The target is an immunoglobulin V-set domain-containing protein from Salmonidae, the salmon family; the sequence used may represent just one domain. Its site consists mostly of loops, with a small contribution from strands, and mixes basic side chains with nonpolar ones.

Target sequence: MWVLICTALLFSLTERATCQNKAHPAAAPAAANTYSITFSPEKITAQTGLCAVISCTFTHPANVKPTTAIWYKCPSNGKCVQHRKLIFHSKDPSKAQEGYKQRVSLLETDLTKGNCSVIINDIREKDTGMYQFRMLEGPFTYPRKMKITVTGTA

Starting design, a 64-residue minibinder: SEETREEIEEEMQDFRQQFREWFEEKMRKNGQGLSEEQKEQMYQQQSQQSEQEMRKVLEENYGD

Predicted complex (target, then binder):
């Protein structure tokens, strides 16, 4: 009994550490005179059952103080308007769509560092699609999209 | 192209909705003591500026 419980906990921690996508987020000052976003890369392939990292940096005007990160998922065709679904809210996890709760987390919780990177655990085929970032304190969703294509087990 | 322009205008409509929601929340948190006229003036000024910024961003994203 105890061995199985300990093994399950260690297995869970180990899976988080073994993401197939291990791109490192760039550290950059977020304060600038414009809103911009950069994905490195803009497209990734992920495997079911593993995790995926969206490596992401962003800028904002100095009069905006970022405190709340929101991530959306859009259909694979990239038509996000009226079709985006909230998958992560850094201040209110209950807002995340069912099926994404507790699967998405920020790599850097201090958004003033300009790092919007997230990890998505337990990747599923339904995670294939386009992804957008919003800083709630800003007036819009950053329009660039990042693509995840999920492959099944080979 | 005409398809690109239509996509930009669709995104601008979405932006206007998001901006209005954001502004109303901002006034709820920080707008105590402001009259409705003051809030409307702020909205018109900020929405005009933000619309210009968003259109520039969209044109850069769709321009080659």
């Amino acid at each position: 009994m105890w061995v199985l419980i300990c093994t399950a906990l260690l297995f869970s921690l180990t899976e988080r550490a073994t993401c197939q996508n291990k791109a490192h987020p760039a550290a950059a000052p977020a304060a600038a005179n414009t809103y911009s976003i950069t994905f490195s890369p803009e497209k990734i392939t992920a495997q079911t059952g593993l995790c995926a990292v969206i490596s992401c940096t962003f800028t904002h005007p100095a009069n905006v103080k970022p405190t709340t990160a929101i991530w959306y998922k859009c259909p694979s065709n990239g038509k996000c308007v009226q079709h985006r679904k909230l998958i992560f809210h850094s201040k209110d996890p209950s807002k995340a769509q069912e099926g994404y709760k507790q699967r998405v987390s920020l790599l850097e919780t201090d958004l003033t560092k300009g790092n919007c990177s997230v990890i998505i655990n337990d990747i599923r085929e339904k995670d294939t699609g386009m992804y957008q970032f919003r800083m709630l304190e800003g007036p819009f969703t950053y329009p660039r999209k990042m693509k995840i294509t999920v492959t099944g087990t080979a | 192209s005409e398809e690109t322009r239509e996509e930009i205008e669709e995104e601008m409509q979405d932006f206007r909705q998001q901006f209005r929601e954001w502004f109303e929340e901002k006034m709820r948190k920080n707008g105590q003591g402001l009259s409705e006229e003051q809030k409307e003036q702020m909205y018109q000024q900020q929405s005009q500026q933000s619309e210009q910024e968003m259109r520039k961003v969209l044109e850069e994203n769709y321009g080659d």

None of these binders was made or assayed, so every structure and binding effect is a prediction.

At the start, the binder's first helix ran from the target's V81, R84 and K145 to the loop spanning E137 to T141, while its second helix rested on the target's F140 and P143. Each trial mutated the best design so far, called the parent sequence, and was compared with it.

With E11D swapped in, the binder was predicted to bind about as well as the parent sequence. On the first helix, E11 had packed on the target's V81 and formed a salt bridge with K145. The shorter aspartate only grazed them, but the binder's Y62 gained a hydrogen bond to K145, perhaps compensating. The mutation was not kept.

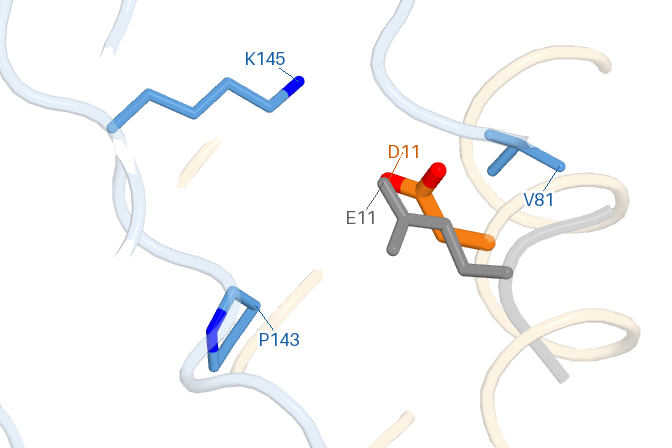
E11D beside the target's V81, P143 and K145, with the old side chain gray, the new one orange and target residues blue. Each close-up shows one of several predicted models, with close polar atoms joined by dashes; the description keeps to bonds found in a majority of the models.

For D14E/N61E, the computed binding verdict was favorable. E14 preserved the packing on the target's V81 and the salt bridge to R84. On the second helix, N61 had hardly reached the target, whereas E61 paired with R144 and hydrogen-bonded to the backbone of K145. The binder's V57 and E60 also engaged R144, and its E7 settled against K79. Acids suit this basic surface, though neither mutation could be credited alone. Both entered the parent sequence.

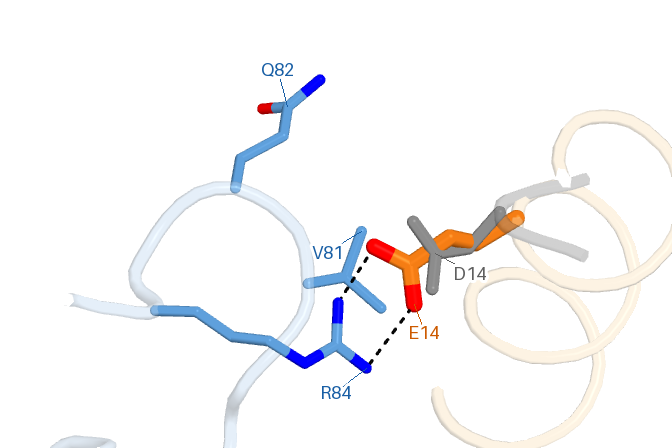
D14E with the target's V81, Q82 and R84.

When the binder took on V57A, its modelled engagement with the target was preserved. The second-helix valine had packed on the target's P143 and R144; alanine only brushed P143, and the binder's E60 lost its salt bridge to R144. Those contacts apparently contributed little, and the parent sequence stayed as it was.

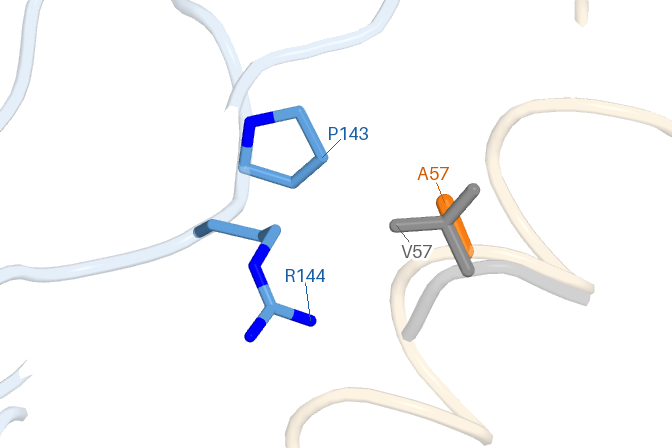
V57A with the target's P143 and R144.

Swapping in E61M gave a binder predicted to be stronger. Position 61 traded its salt bridge to the target's R144 and its hydrogen bond to the K145 backbone for packing on P143 and R144. A flexible nonpolar side chain can lie along a proline ring and an arginine's hydrocarbon stem, which may have been worth more than an exposed charge pair. M61 was carried forward, although the binder's E7 slipped off K79 and its V57 off R144.

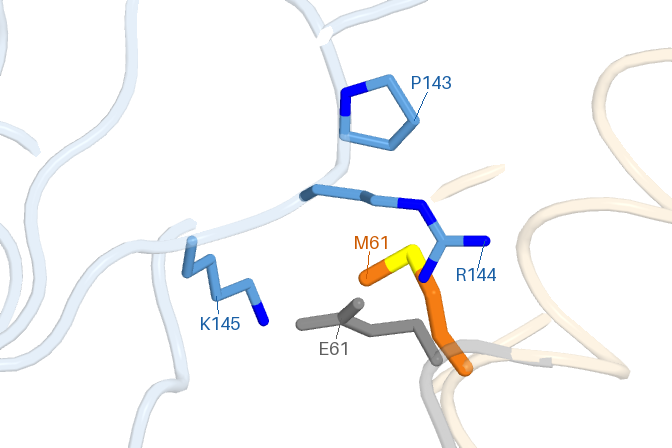
E61M with the target's P143, R144 and K145.

The predicted verdict on E11W/E14S was strongly unfavorable. Tryptophan packed on the target's C80, V81, Q132 and P143 but gave up the salt bridge to K145. Serine still touched V81 and reached R84 with a hydrogen bond in place of a salt bridge. The added packing seemingly could not make up for removing acids from beside basic residues, though the mutations' shares were unresolved. Both were discarded.

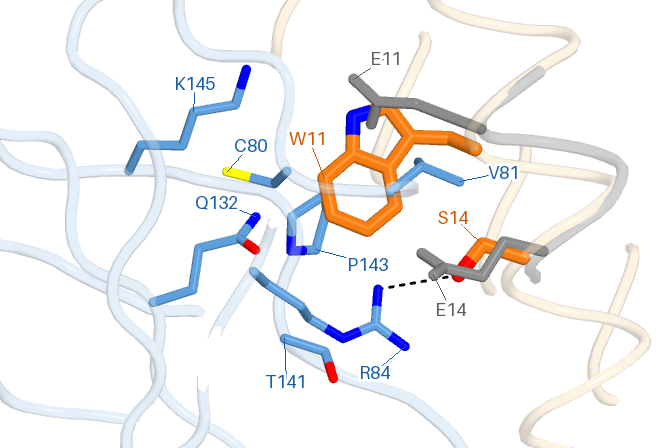
E11W/E14S with the target's C80, V81, R84, Q132, T141, P143 and K145.

With E10I/Y62E, the binder's engagement was expected to stay about the same. Isoleucine packed on the target's V81, as glutamate had. On the second helix, Y62 had hydrogen-bonded to the target's K145, while E62 found no lasting partner. Unless the effects cancelled, neither extra hydrophobicity at position 10 nor that hydrogen bond mattered much. Neither mutation was retained.

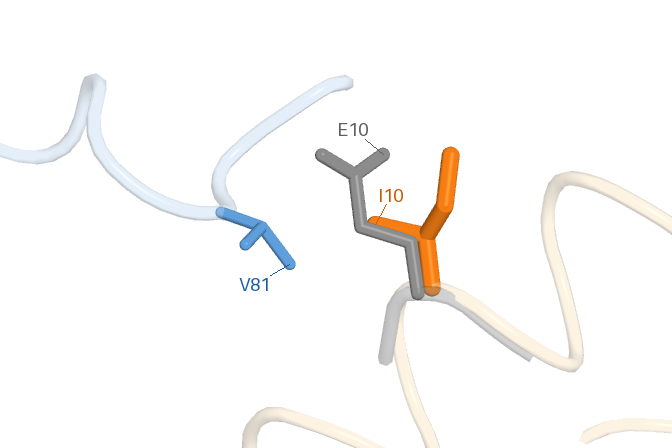
E10I with the target's V81.

Introducing E14R/E60L left a binder predicted to be far weaker. E14 had packed on the target's V81 and paired with R84, while E60 had only skimmed R144. The variant could not be placed reliably on the target, so its contacts were unknown. Repulsion between the new arginine and R84 was a plausible but unproven cause, and the parent sequence stood.

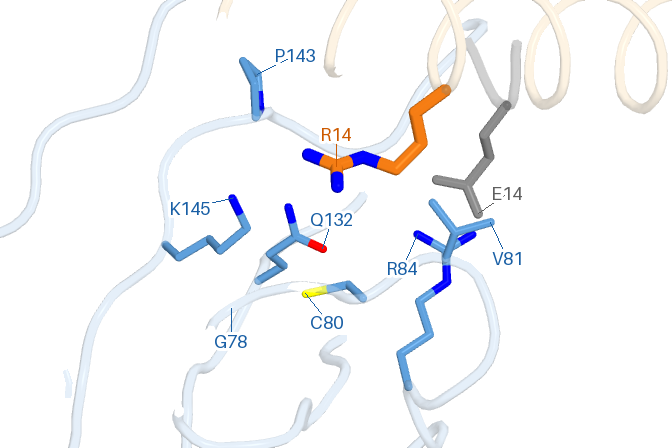
E14R with the target's G78, C80, V81, R84, Q132, P143 and K145.

For E3R/W22F, the modelled verdict was unfavorable. Near the start of the first helix, E3 had lightly touched the target's K79, and arginine made no stable contact. Phenylalanine kept W22's packing on the target's G138 and P139 but, lacking the indole NH, lost the hydrogen bond to the E137 backbone. That loss or the positive charge near K79 could have been responsible. The pair was dropped.

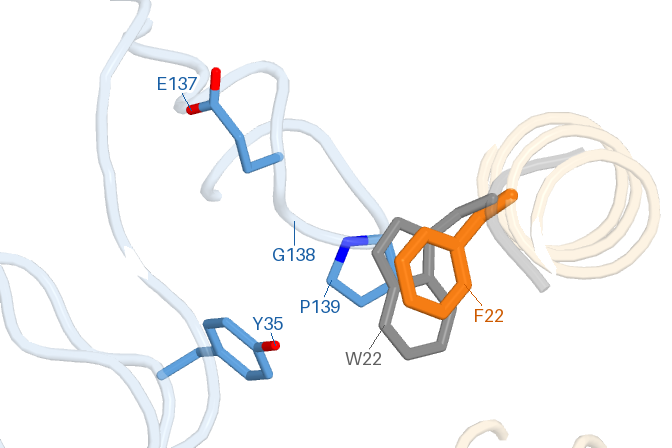
W22F with the target's Y35, E137, G138 and P139.

Once the binder carried Q17K/D64Q, its predicted engagement was enhanced. Position 17 lies on the first helix and position 64 in the terminal loop, and neither held a persistent target contact before or after. The contacts did not explain the gain. Both mutations joined the parent sequence.

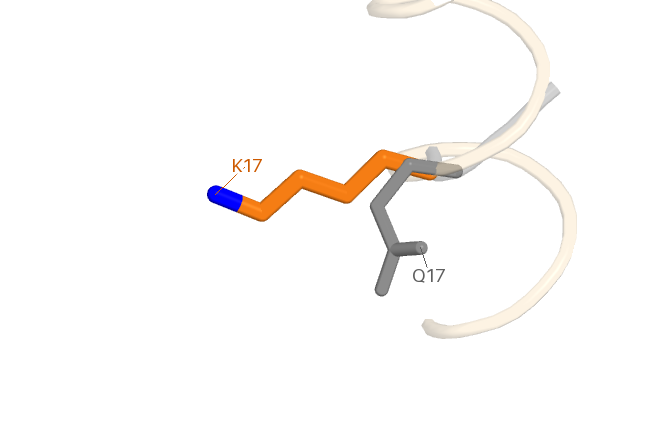
Q17K, with no target residue close enough to be drawn.

Putting in M61E produced a weaker binder in the prediction. Methionine had packed on the target's P143 and R144. Glutamate kept the R144 packing and hydrogen-bonded to the K145 backbone, but left P143, which the binder's V57 now contacted. This reversal supported the earlier preference for a nonpolar side chain here, and M61 stayed.

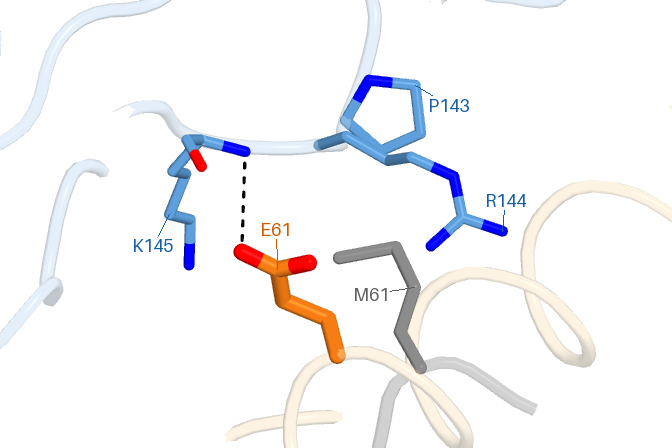
M61E with the target's P143, R144 and K145.

The computed verdict on E7A/E11D was unfavorable. In this parent sequence, E7 on the first helix packed on the target's K79 and formed a salt bridge with it; alanine did neither. D11 lost the bridge to the target's K145 and scarcely met V81. Since E11D alone had been neutral, suspicion fell on E7A, though that earlier comparison used a different background. Neither was kept.

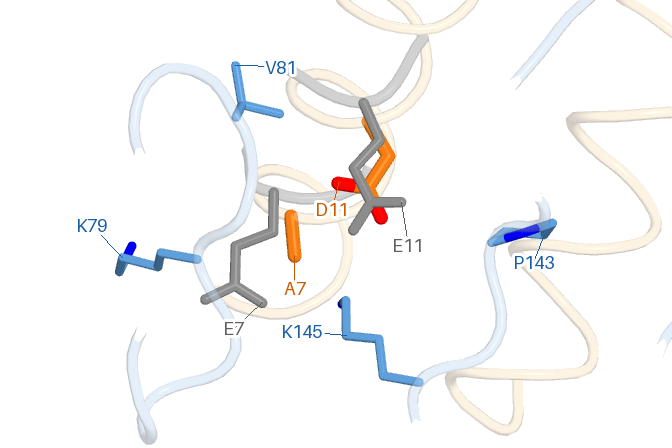
E7A/E11D with the target's K79, V81, P143 and K145.

When the binder took on Q18L, its modelled engagement was severely impaired. From the middle of the first helix, glutamine had packed on the target's F140 and hydrogen-bonded to both the backbone and side chain of T141. Leucine cannot make those bonds and only grazed R134 and P139. The binder's F19 also lost its backbone hydrogen bond to P139, suggesting that the amide had held this loop in register. Q18 remained.

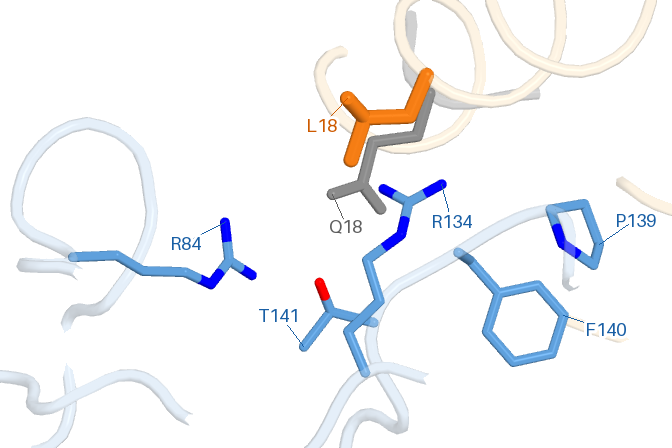
Q18L with the target's R84, R134, P139, F140 and T141.

With E7D/Y62W swapped in, the binder came out weaker in the model. D7 kept the salt bridge to the target's K79 but not the packing. W62 lost tyrosine's hydrogen bond to the target's K145, and the binder's E11 lost its bridge to the same lysine. Because Y62E had been tolerated, the bulky ring disturbing K145 seemed a likelier cause than the missing hydroxyl, although Y62W was not isolated. The pair was rejected.

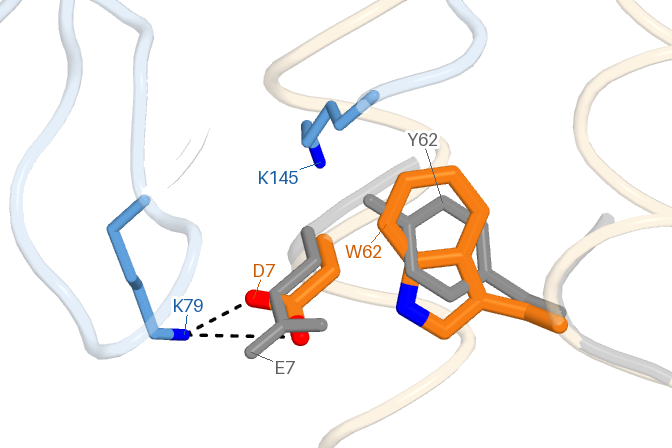
E7D/Y62W with the target's K79 and K145.

For E11Y, the predicted binding verdict was unfavorable. Tyrosine hydrogen-bonded to the backbone of the target's T141 and packed on P143, abandoning glutamate's contacts with V81 and K145. The binder's E7 also lost its salt bridge to K79. The new contacts apparently did not repay the lost charge pairing, so E11 was retained.

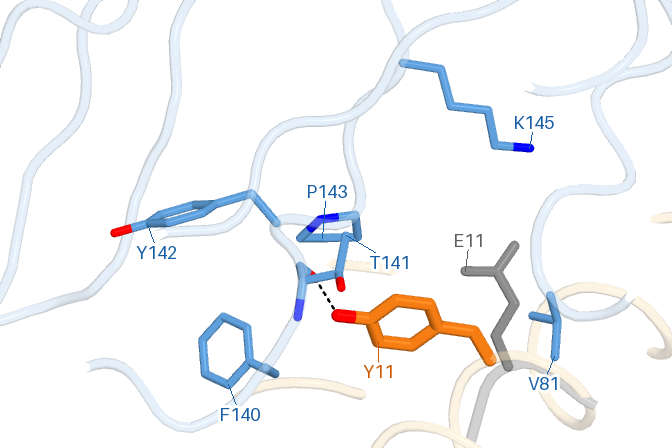
E11Y with the target's V81, F140, T141, Y142, P143 and K145.

Given E11Q, the binder's engagement was computed to be impaired. Glutamine is about the size of glutamate but uncharged; it lost the salt bridge and only brushed the target's V81, P143 and K145. Together with the tolerated aspartate, this suggested that negative charge mattered more than length at position 11. The parent sequence was unchanged.

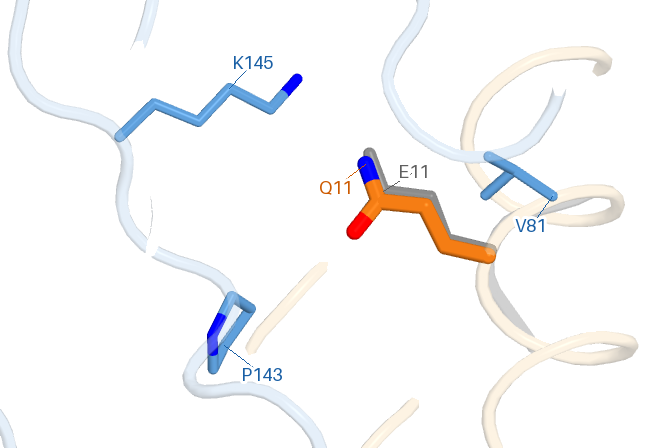
E11Q with the target's V81, P143 and K145.

Swapping in E7D/M54A yielded a binder predicted to be stronger. D7 kept the salt bridge to the target's K79, and the binder's E3 gained one there. On the second helix, M54 had packed on the target's F140 and P143, whereas alanine hardly touched P143. The binder's F19 and S50 now packed on F140, while its M61 left P143 and its Y62 released K145. The smaller side chain may have let the helices settle around F140, but M54A was never tried alone. Both mutations were kept.

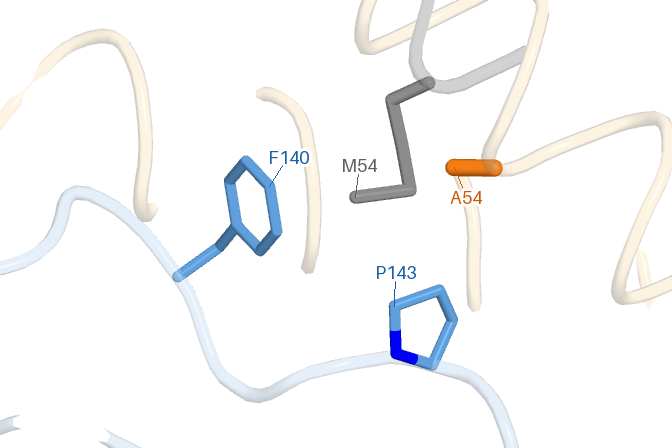
M54A with the target's F140 and P143.

That design was the best overall, differing from the start by E7D/D14E/Q17K/M54A/N61M/D64Q. It was predicted to bind far better than the starting design, with a confidently modelled interface.

Final design: SEETREDIEEEMQEFRKQFREWFEEKMRKNGQGLSEEQKEQMYQQQSQQSEQEARKVLEEMYGQ

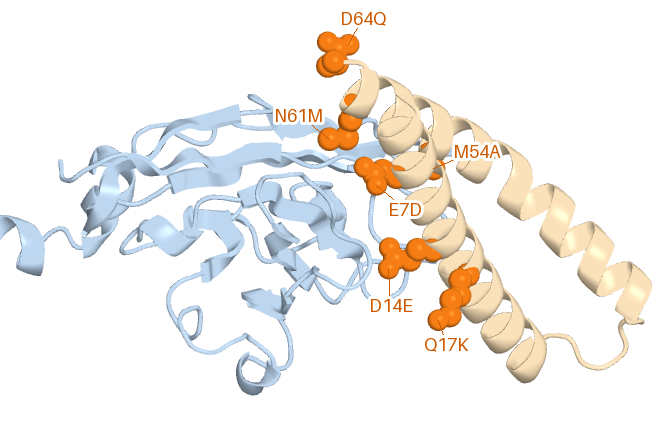
The final complex, with the target pale blue, the binder pale orange and side chains that differ from the start as orange spheres.

The predictions favored a binder that met this target's basic residues with acids along the first helix: positions 3 and 7 toward K79, position 11 toward K145 and position 14 toward R84. The evidence was clearest at 11, where the uncharged replacements all fared worse; the others were changed only in pairs. Along the target's E137 to T141 loop, the models favored the hydrogen-bonding amide of binder Q18 and probably the indole of W22, with F15 and F19 supplying aromatic packing.

On the binder's second helix, the predictions preferred methionine to glutamate at 61, against the target's R144. V57 and L58 covered the target's P143, though 57 tolerated alanine, and a small residue at 54 accompanied the best result. The changes to avoid, as modelled, were leucine at 18 and a neutral or aromatic residue at 11, and, less certainly, removing the acid at 7 or 14, arginine at 3 and tryptophan at 62.